Scientist: The target is an Aspergillus P-loop containing nucleoside triphosphate hydrolase protein: MIVQVILLSGRSGVGKTTIASEMSEHLKIHGIPHAHIDGDNLDMVYPEEEGPDLLLLNLESMFGNYYRRRGCSRLILSGTAMALEYESIQNTLQAVIQDSLQFPREREPAIDLRGFILTATDNTASERLRKREIGSLLDHHLASGLRMASVLENEVGGWACRISTDGRTVKDIAAQILEQANWV

The starting minibinder is: ESLAERMSRPENRPEFARMLARFAKSGYPEPGDPDDNGDFSSDAVIERTRRNPAFRAAMEAYARRYFAARR

Backbone model:
């Protein structure tokens, strides 16, 4: 059995969480079983951990429960910079499957991971952020969002599909992603 | 070996890109910094690390914490 994963990344202000939620609603309407994990919530601890290890441990535990208890074969995994961690993510999810008593231990790939990076011009993303946030958190997200867009554009390879969100509805973007991944 | 030299090696680029994504959220450079044009590509960060002592110190401190946490 192959577990299918949509990995959805993007800077603050591109609508990542809203689009992932719309993808989930689209799948529910079509009766397609799935899970959604918001990776930006997997290491919300203070003081912050400097690397991805806590995030990956929590991903392993949460996906492990979905897989073993619910037979989850489709996962929407959203996270601002998670496309940069795709190898570690794939290895983490693979390890959960390999340790399951439901499958014989084989060397075949068990994960089909498809990456999408949501983009927006800085003006569009900034406008969206200003509508939802105020105070020092807004200033932080405006500054860090521009830097994050640069990292994702320059350091994530062509294996991840870029999807512009400028001037598009959440519904249309969610449908496009699901159609490109062949989930619908 | 300096941080900039380590970052320049192609085999290190994927790990440093992951570090840069976390550093980008750290609040440095501060909003409105005239040296911050938003270009956080590895090449731009390497050049800034070489040429700007304050940026280099921040990057070196962050890299030390980042790699100490990688276990």
């Amino acid at each position: 059995m192959i577990v299918q994963v949509i990995l959805l990344s993007g800077r603050s202000g591109v609508g990542k969480t809203t689009i992932a939620s719309e993808m989930s609603e689209h799948l529910k309407i079509h009766g397609i079983p799935h899970a959604h994990i918001d990776g930006d919530n997997l290491d919300m601890v203070y003081p912050e951990e400097e690397g991805p290890d806590l995030l990956l441990l929590n991903l392993e535990s949460m996906f492990g429960n979905y897989y073993r208890r619910r037979g989850c074969s489709r996962l929407i995994l959203s996270g601002t910079a998670m496309a940069l961690e795709y190898e570690s993510i794939q290895n983490t999810l693979q390890a959960v499957i390999q340790d399951s008593l439901q499958f014989p231990r084989e060397r075949e790939p068990a994960i089909d991971l498809r990456g999408f990076i949501l983009t927006a011009t800085d003006n569009t993303a900034s406008e969206r952020l200003r509508k939802r946030e105020i105070g020092s958190l807004l200033d932080h997200h405006l500054a860090s969002g521009l830097r994050m867009a640069s990292v994702l554009e320059n350091e994530v390879g062509g294996w991840a599909c870029r999807i512009s969100t400028d001037g598009r509805t959440v519904k249309d973007i969610a449908a496009q992603i699901l159609e490109q991944a062949n989930w619908v | 070996e300096s941080l900039a030299e380590r970052m320049s090696r192609p085999e290190n680029r994927p790990e440093f890109a992951r570090m840069l994504a976390r550093f980008a959220k750290s609040g440095y450079p501060e909003p409105g910094d005239p040296d911050d044009n938003g270009d956080f590509s590895s090449d731009a960060v390497i050049e800034r690390t070489r040429r700007n002592p304050a940026f280099r110190a921040a990057m070196e401190a962050y890299a030390r914490r980042y790699f100490a946490a990688r276990r």

How does it sit?

Colleague: Every structure and outcome here is a model's prediction, plausible but unmeasured. The binder's second helix lies across target L84, E85, R147, M148 and E155. A long loop follows the target helix from R147 to N154, and the binder's last helix meets the target loop at E50 and G51.

Scientist: The first step is A17->L with E30->D. Binder A17 rests against target E155, and binder E30 grazes target R147. Any predicted binding penalty?

Colleague: Yes, a large one. Both keep their neighbours, but binder R18 loses its packing with target L84 and salt bridge to E85, and binder A21 leaves target M148. Leucine may push the helix away, though the changes aren't separated.

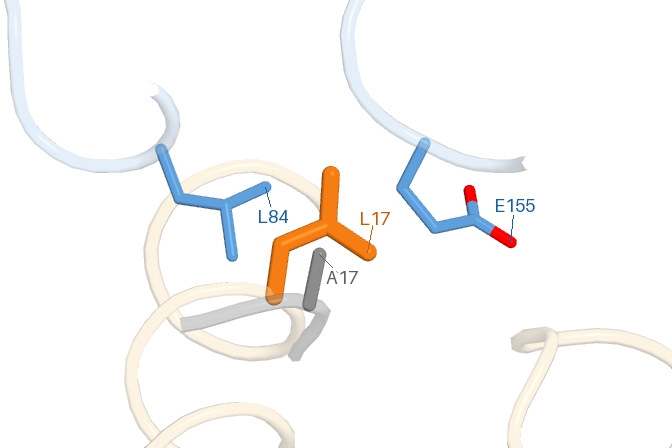
A17->L near target L84 and E155, with the old side chain gray, the new one orange and target residues blue. Each close-up shows one of several predicted models, with close polar atoms joined by dashes; a bond that most other predictions lack is treated as absent in the text.

Scientist: Classify the predicted effect of A24->E with A69->E on binding. A24 touches target R147 and hydrogen-bonds to it through the backbone; A69 touches target E50.

Colleague: Decreased. E24 gains a salt bridge to target R147 and a hydrogen bond to S144, but E69 sits beside the acidic target E49 and E50. Repulsion there may outweigh the gains.

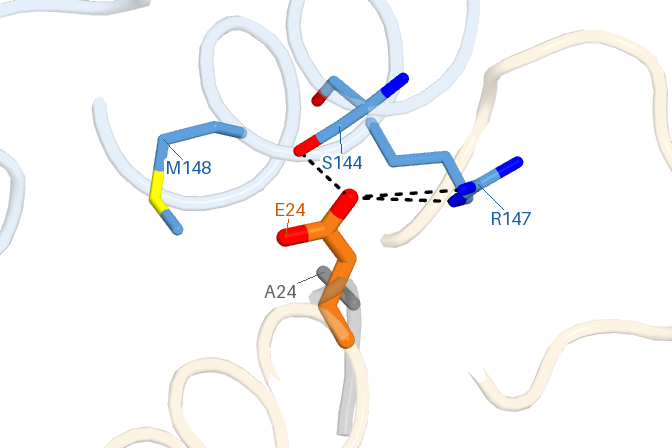
A24->E with target S144, R147 and M148.

Scientist: Would ordering N37->M with F40->E give me a better binder? N37 skims target L146. F40 lies against target R147 and V151, its backbone bonded to S150.

Colleague: No, a much worse one is predicted, with no reliable placement on the target. Losing the ring's nonpolar contact is a plausible cause, but methionine could contribute.

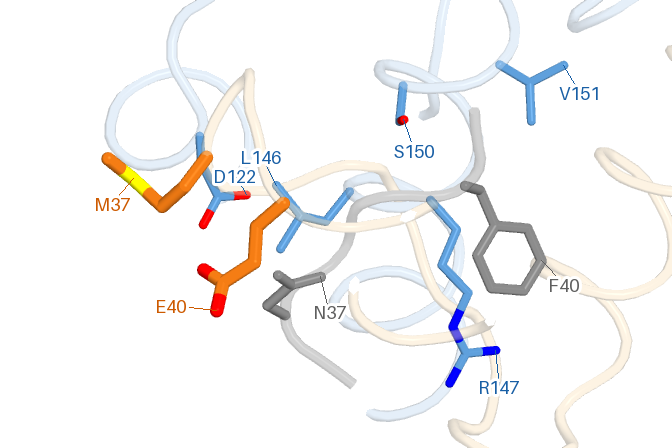
F40->E and N37->M, laid onto the earlier pose, with target L146, R147, S150 and V151.

Scientist: How does P29->D change affinity? The proline's backbone hydrogen-bonds to target R147.

Colleague: The prediction is that it falls. D29 hardly reaches that arginine, and binder A24 loses its backbone bond to it too. Proline's rigidity may help shape this loop.

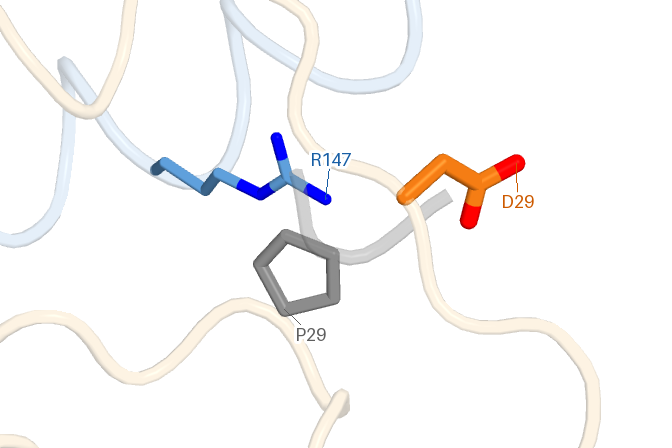
P29->D beside target R147.

Scientist: Predict the direction in which S42->Y shifts affinity. The serine hydrogen-bonds to target E155 through both side chain and backbone.

Colleague: Downward; computed affinity drops sharply. Tyrosine leans on E155 without those bonds, while binder D39 loses target S150 and binder S41 loses target N154. The ring probably dislodges the neighbouring loop.

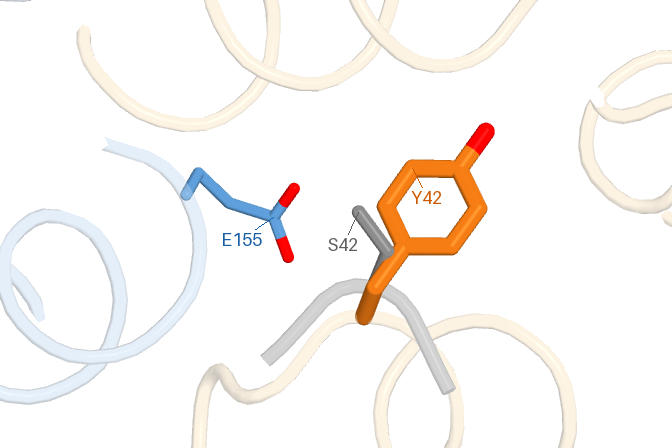
S42->Y beside target E155.

Scientist: Any predicted penalty from G32->D with S42->L? G32 has no lasting target contact, and S42 has those bonds to target E155.

Colleague: None; it's a bonus, and this becomes the best design so far. L42 keeps the backbone bond, and D32 makes no steady contact. Binder K25 and E30 gain salt bridges to target D40 and R147, respectively, although binder A24 and P29 lose their backbone bonds to that arginine. The serine hydroxyl seems dispensable, but neither change can take the credit alone.

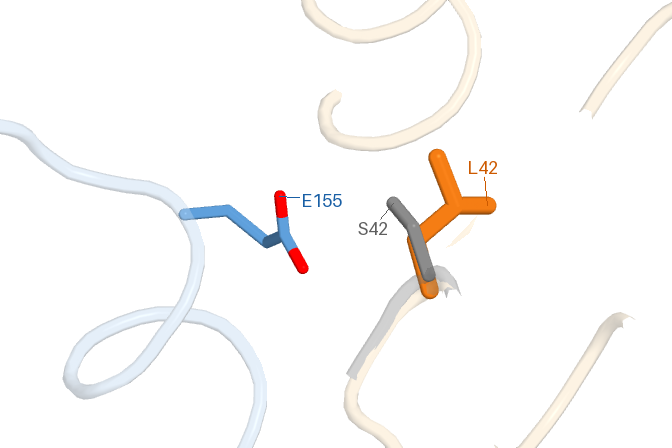
S42->L beside target E155.

Scientist: Building on that, classify the predicted effect of E30->Y. The glutamate now touches and salt-bridges target R147.

Colleague: Decreased. Tyrosine lies against the arginine but makes no polar bond to it in this setting, which probably leaves the lost salt bridge uncompensated.

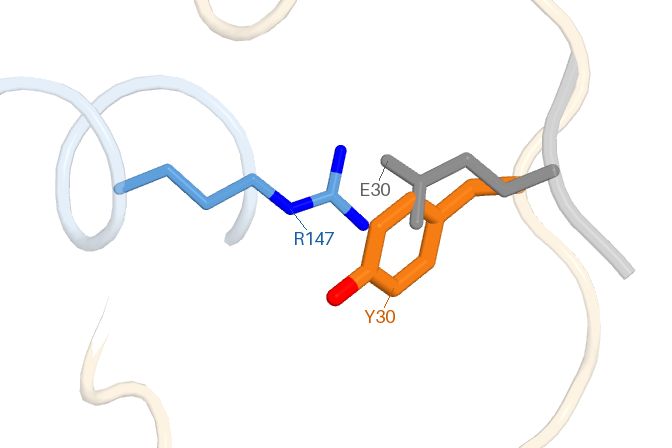
E30->Y beside target R147.

Scientist: Would ordering A17->W with R70->Y improve on what I have? A17 touches target E155, and R70 touches target P52.

Colleague: No, it's predicted to be far worse, and the model can't settle on a binding arrangement. Both variants enlarging binder position 17 fare badly, suggesting little room there, though each carries another change.

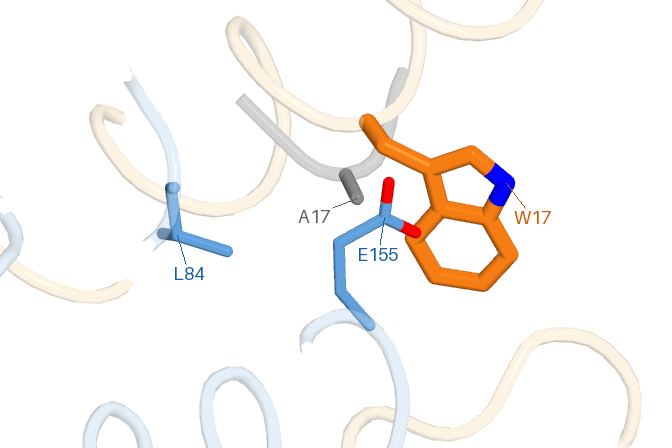
A17->W with target L84 and E155.

Scientist: How does L20->H with R65->Q change affinity? L20 brushes target V151, and R65 salt-bridges target E50.

Colleague: It probably lowers it greatly; no dependable complex is predicted. The step puts a polar ring near a nonpolar patch and removes a charge pairing, and either could hurt.

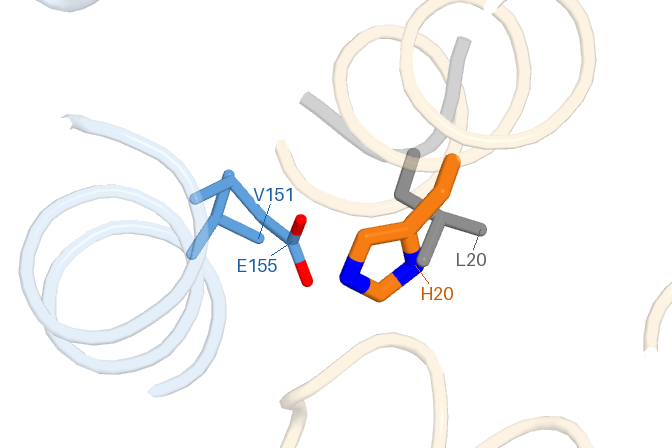
L20->H with target V151 and E155.

Scientist: Predict which way F40->V shifts affinity. F40 still covers target R147 and V151, with its backbone bond to S150.

Colleague: Downward; predicted affinity drops. Valine sits against target L146 and R147, and its backbone bond moves to R147. Binder L20 fills in against target V151, but binder S41 and L42 lose their backbone bonds to target S150 and E155. The larger ring likely keeps this loop aligned.

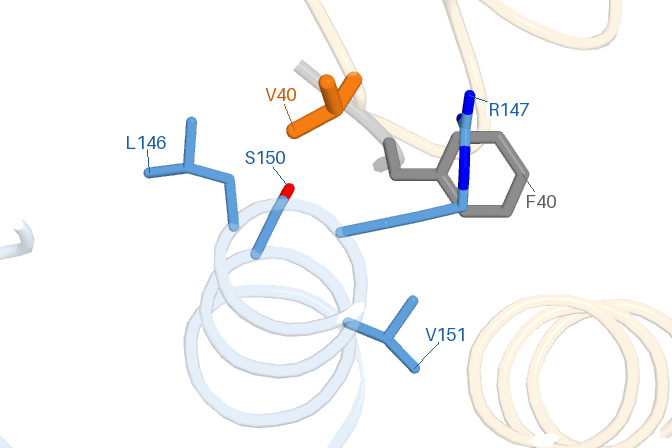
F40->V with target L146, R147, S150 and V151.

Scientist: Any predicted penalty from A24->L? The alanine now only skims target S144, R147 and M148.

Colleague: None; it's a bonus, giving a new best design so far. L24 nestles against target R147 and M148, and binder K25 gains a salt bridge to target D43. Leucine probably fills spare room beside the methionine and the nonpolar stem of the arginine.

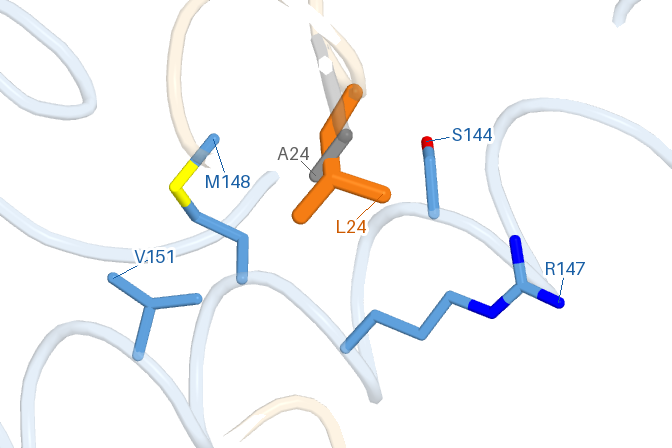
A24->L with target S144, R147, M148 and V151.

Scientist: From there, classify the predicted effect of L24->F with Y66->A. L24 contacts target R147 and M148; Y66 lies against target E50 and G51.

Colleague: Decreased, heavily, with no trustworthy pose. Phenylalanine may overfill the space, or alanine may leave the target loop unsupported; this step can't distinguish them.

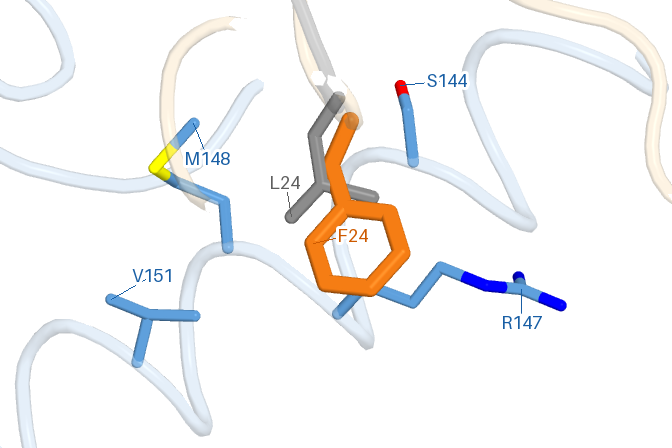
L24->F with target S144, R147, M148 and V151.

Scientist: Would ordering E30->Y with A69->P give me a better binder? E30 salt-bridges target R147, and A69 grazes target E50, G51 and D53.

Colleague: Yes, a better one by prediction, and both changes carry forward. Y30 now hydrogen-bonds to target R147, and binder R48 no longer sits near that like charge. P69 has no steady target contact, but binder R70 comes against target E49. Since E30->Y alone hurt earlier, the difference may lie with the proline, with L24, or with the combination.

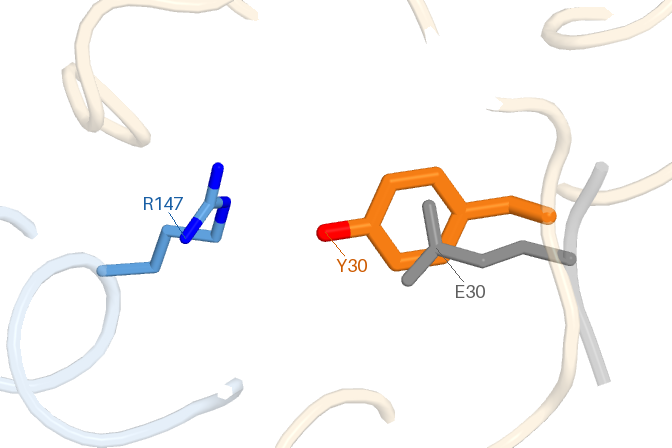
E30->Y beside target R147.

Scientist: How does F40->E with R70->K change affinity? F40 covers target R147 and V151, while R70 touches and salt-bridges target E49.

Colleague: The modelled affinity falls steeply. E40 salt-bridges target R147 but leaves V151, and binder D39 and S41 lose their bonds to target S150. K70 touches target E49 without the salt bridge. Charge seems a poor substitute for the ring, though the lysine may share the blame.

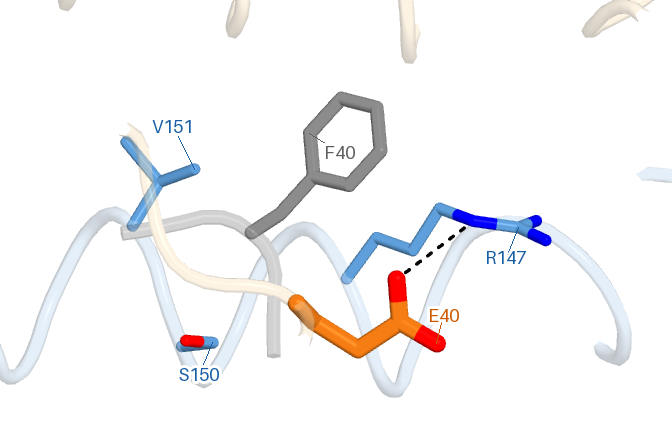
F40->E with target R147, S150 and V151.

Scientist: Predict the direction for R22->E with F40->L. R22 salt-bridges target D43 and hydrogen-bonds to the backbone of target E49, E50 and G51. F40 sits as before.

Colleague: Downward; affinity is expected to drop greatly, and no convincing complex emerges. Glutamate would face an acidic patch and couldn't donate those hydrogen bonds. Losing the ring may add to the damage.

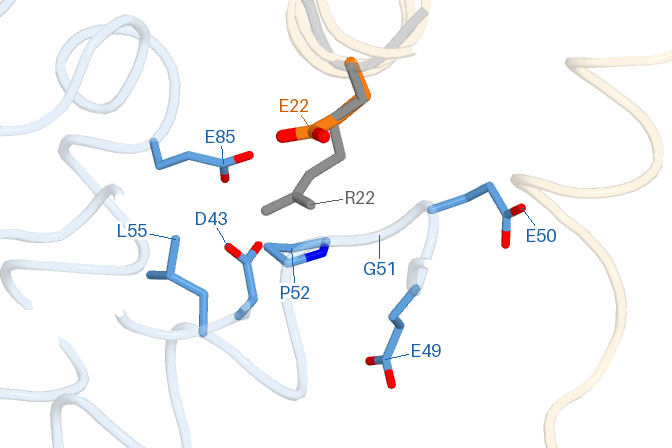
R22->E, laid onto the earlier pose, with target D43, E49, E50 and G51.

Scientist: Any predicted penalty from N37->D? The asparagine only brushes target L146.

Colleague: None, and no bonus either, so N37 stays. Aspartate makes the same glancing contact, probably too peripheral for its charge to matter.

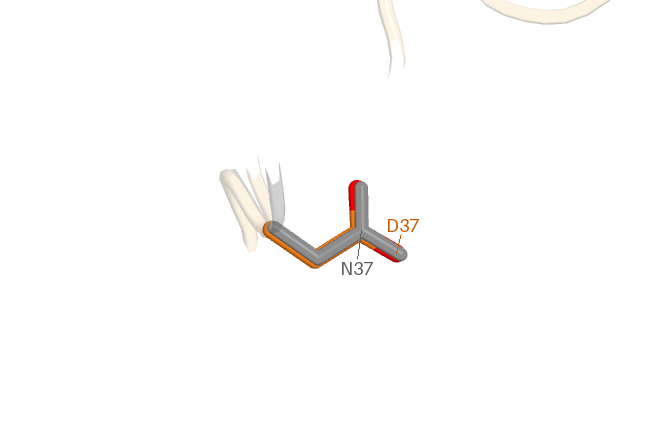
N37->D, with no target residue close enough to be drawn.

Scientist: Classify the predicted effect of R18->K. The arginine lies against target L84 and E85, bonding to the backbone of L84 and salt-bridging E85.

Colleague: Essentially unchanged, so R18 stays. Lysine loses the bond to L84 but keeps the packing and salt bridge. A long, positive side chain appears to suffice.

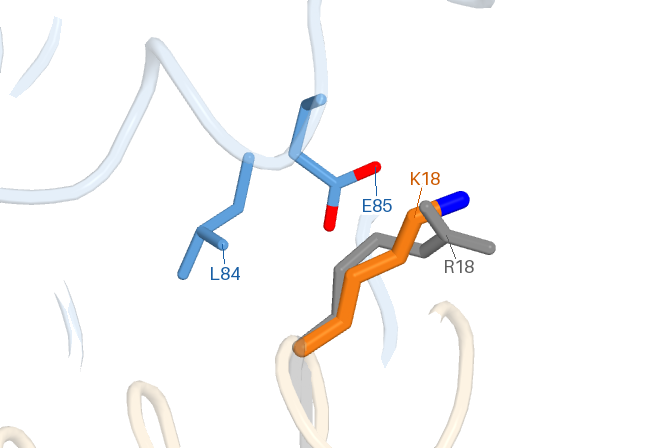
R18->K with target L84 and E85.

Scientist: Would ordering L20->F with F40->W give me a better binder? L20 skims target V151; F40 covers target R147 and V151 and bonds to S150.

Colleague: No, a worse one is predicted. F20 still only grazes V151, and W40 keeps the old ring's contacts, but binder D39 loses its bond to target S150. Extra bulk may disturb the loop, though new contacts appear elsewhere and the pattern doesn't fully explain the drop.

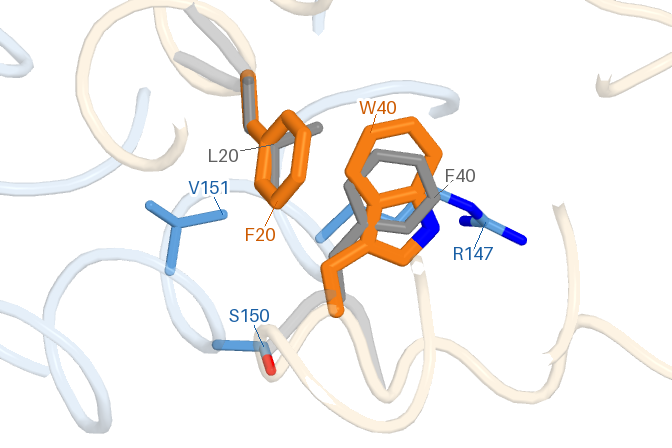
F40->W and L20->F with target R147, S150 and V151.

Scientist: So which design comes out on top?

Colleague: The one carrying A24->L, E30->Y, G32->D, S42->L and A69->P. It is predicted to bind far better than the start, with a confidently modelled interface: ESLAERMSRPENRPEFARMLARFLKSGYPYPDDPDDNGDFSLDAVIERTRRNPAFRAAMEAYARRYFAPRR

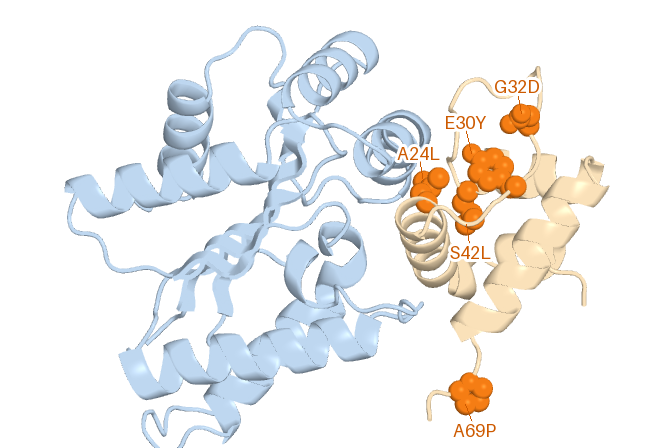
The final complex, with the target pale blue, the binder pale orange and side chains that differ from the start as orange spheres.

Scientist: What does this target want from a binder?

Colleague: Around target R147, M148 and V151, the predictions favor well-fitted nonpolar side chains: leucine at binder position 24 and phenylalanine at 40. Binder D36 and Y30 supply polar partners for target R147, though the tyrosine's value depends on context. Binder residues 39 to 42 should keep their hydrogen bonds to target S150 and E155.

The target's acidic surface favors positive partners: binder R22 and K25 at target D43, binder R65 and R70 at target E50 and E49, and arginine or lysine at binder 18 for target E85. Binder Y62 and Y66 rest against that E50 loop too.

The predictions argue against tyrosine at binder 42, aspartate for binder P29, and replacing binder F40. Less certainly, since these changes come in pairs, they disfavor bulk at binder 17 and acids at binder 22 or 69, facing the target's acidic loop.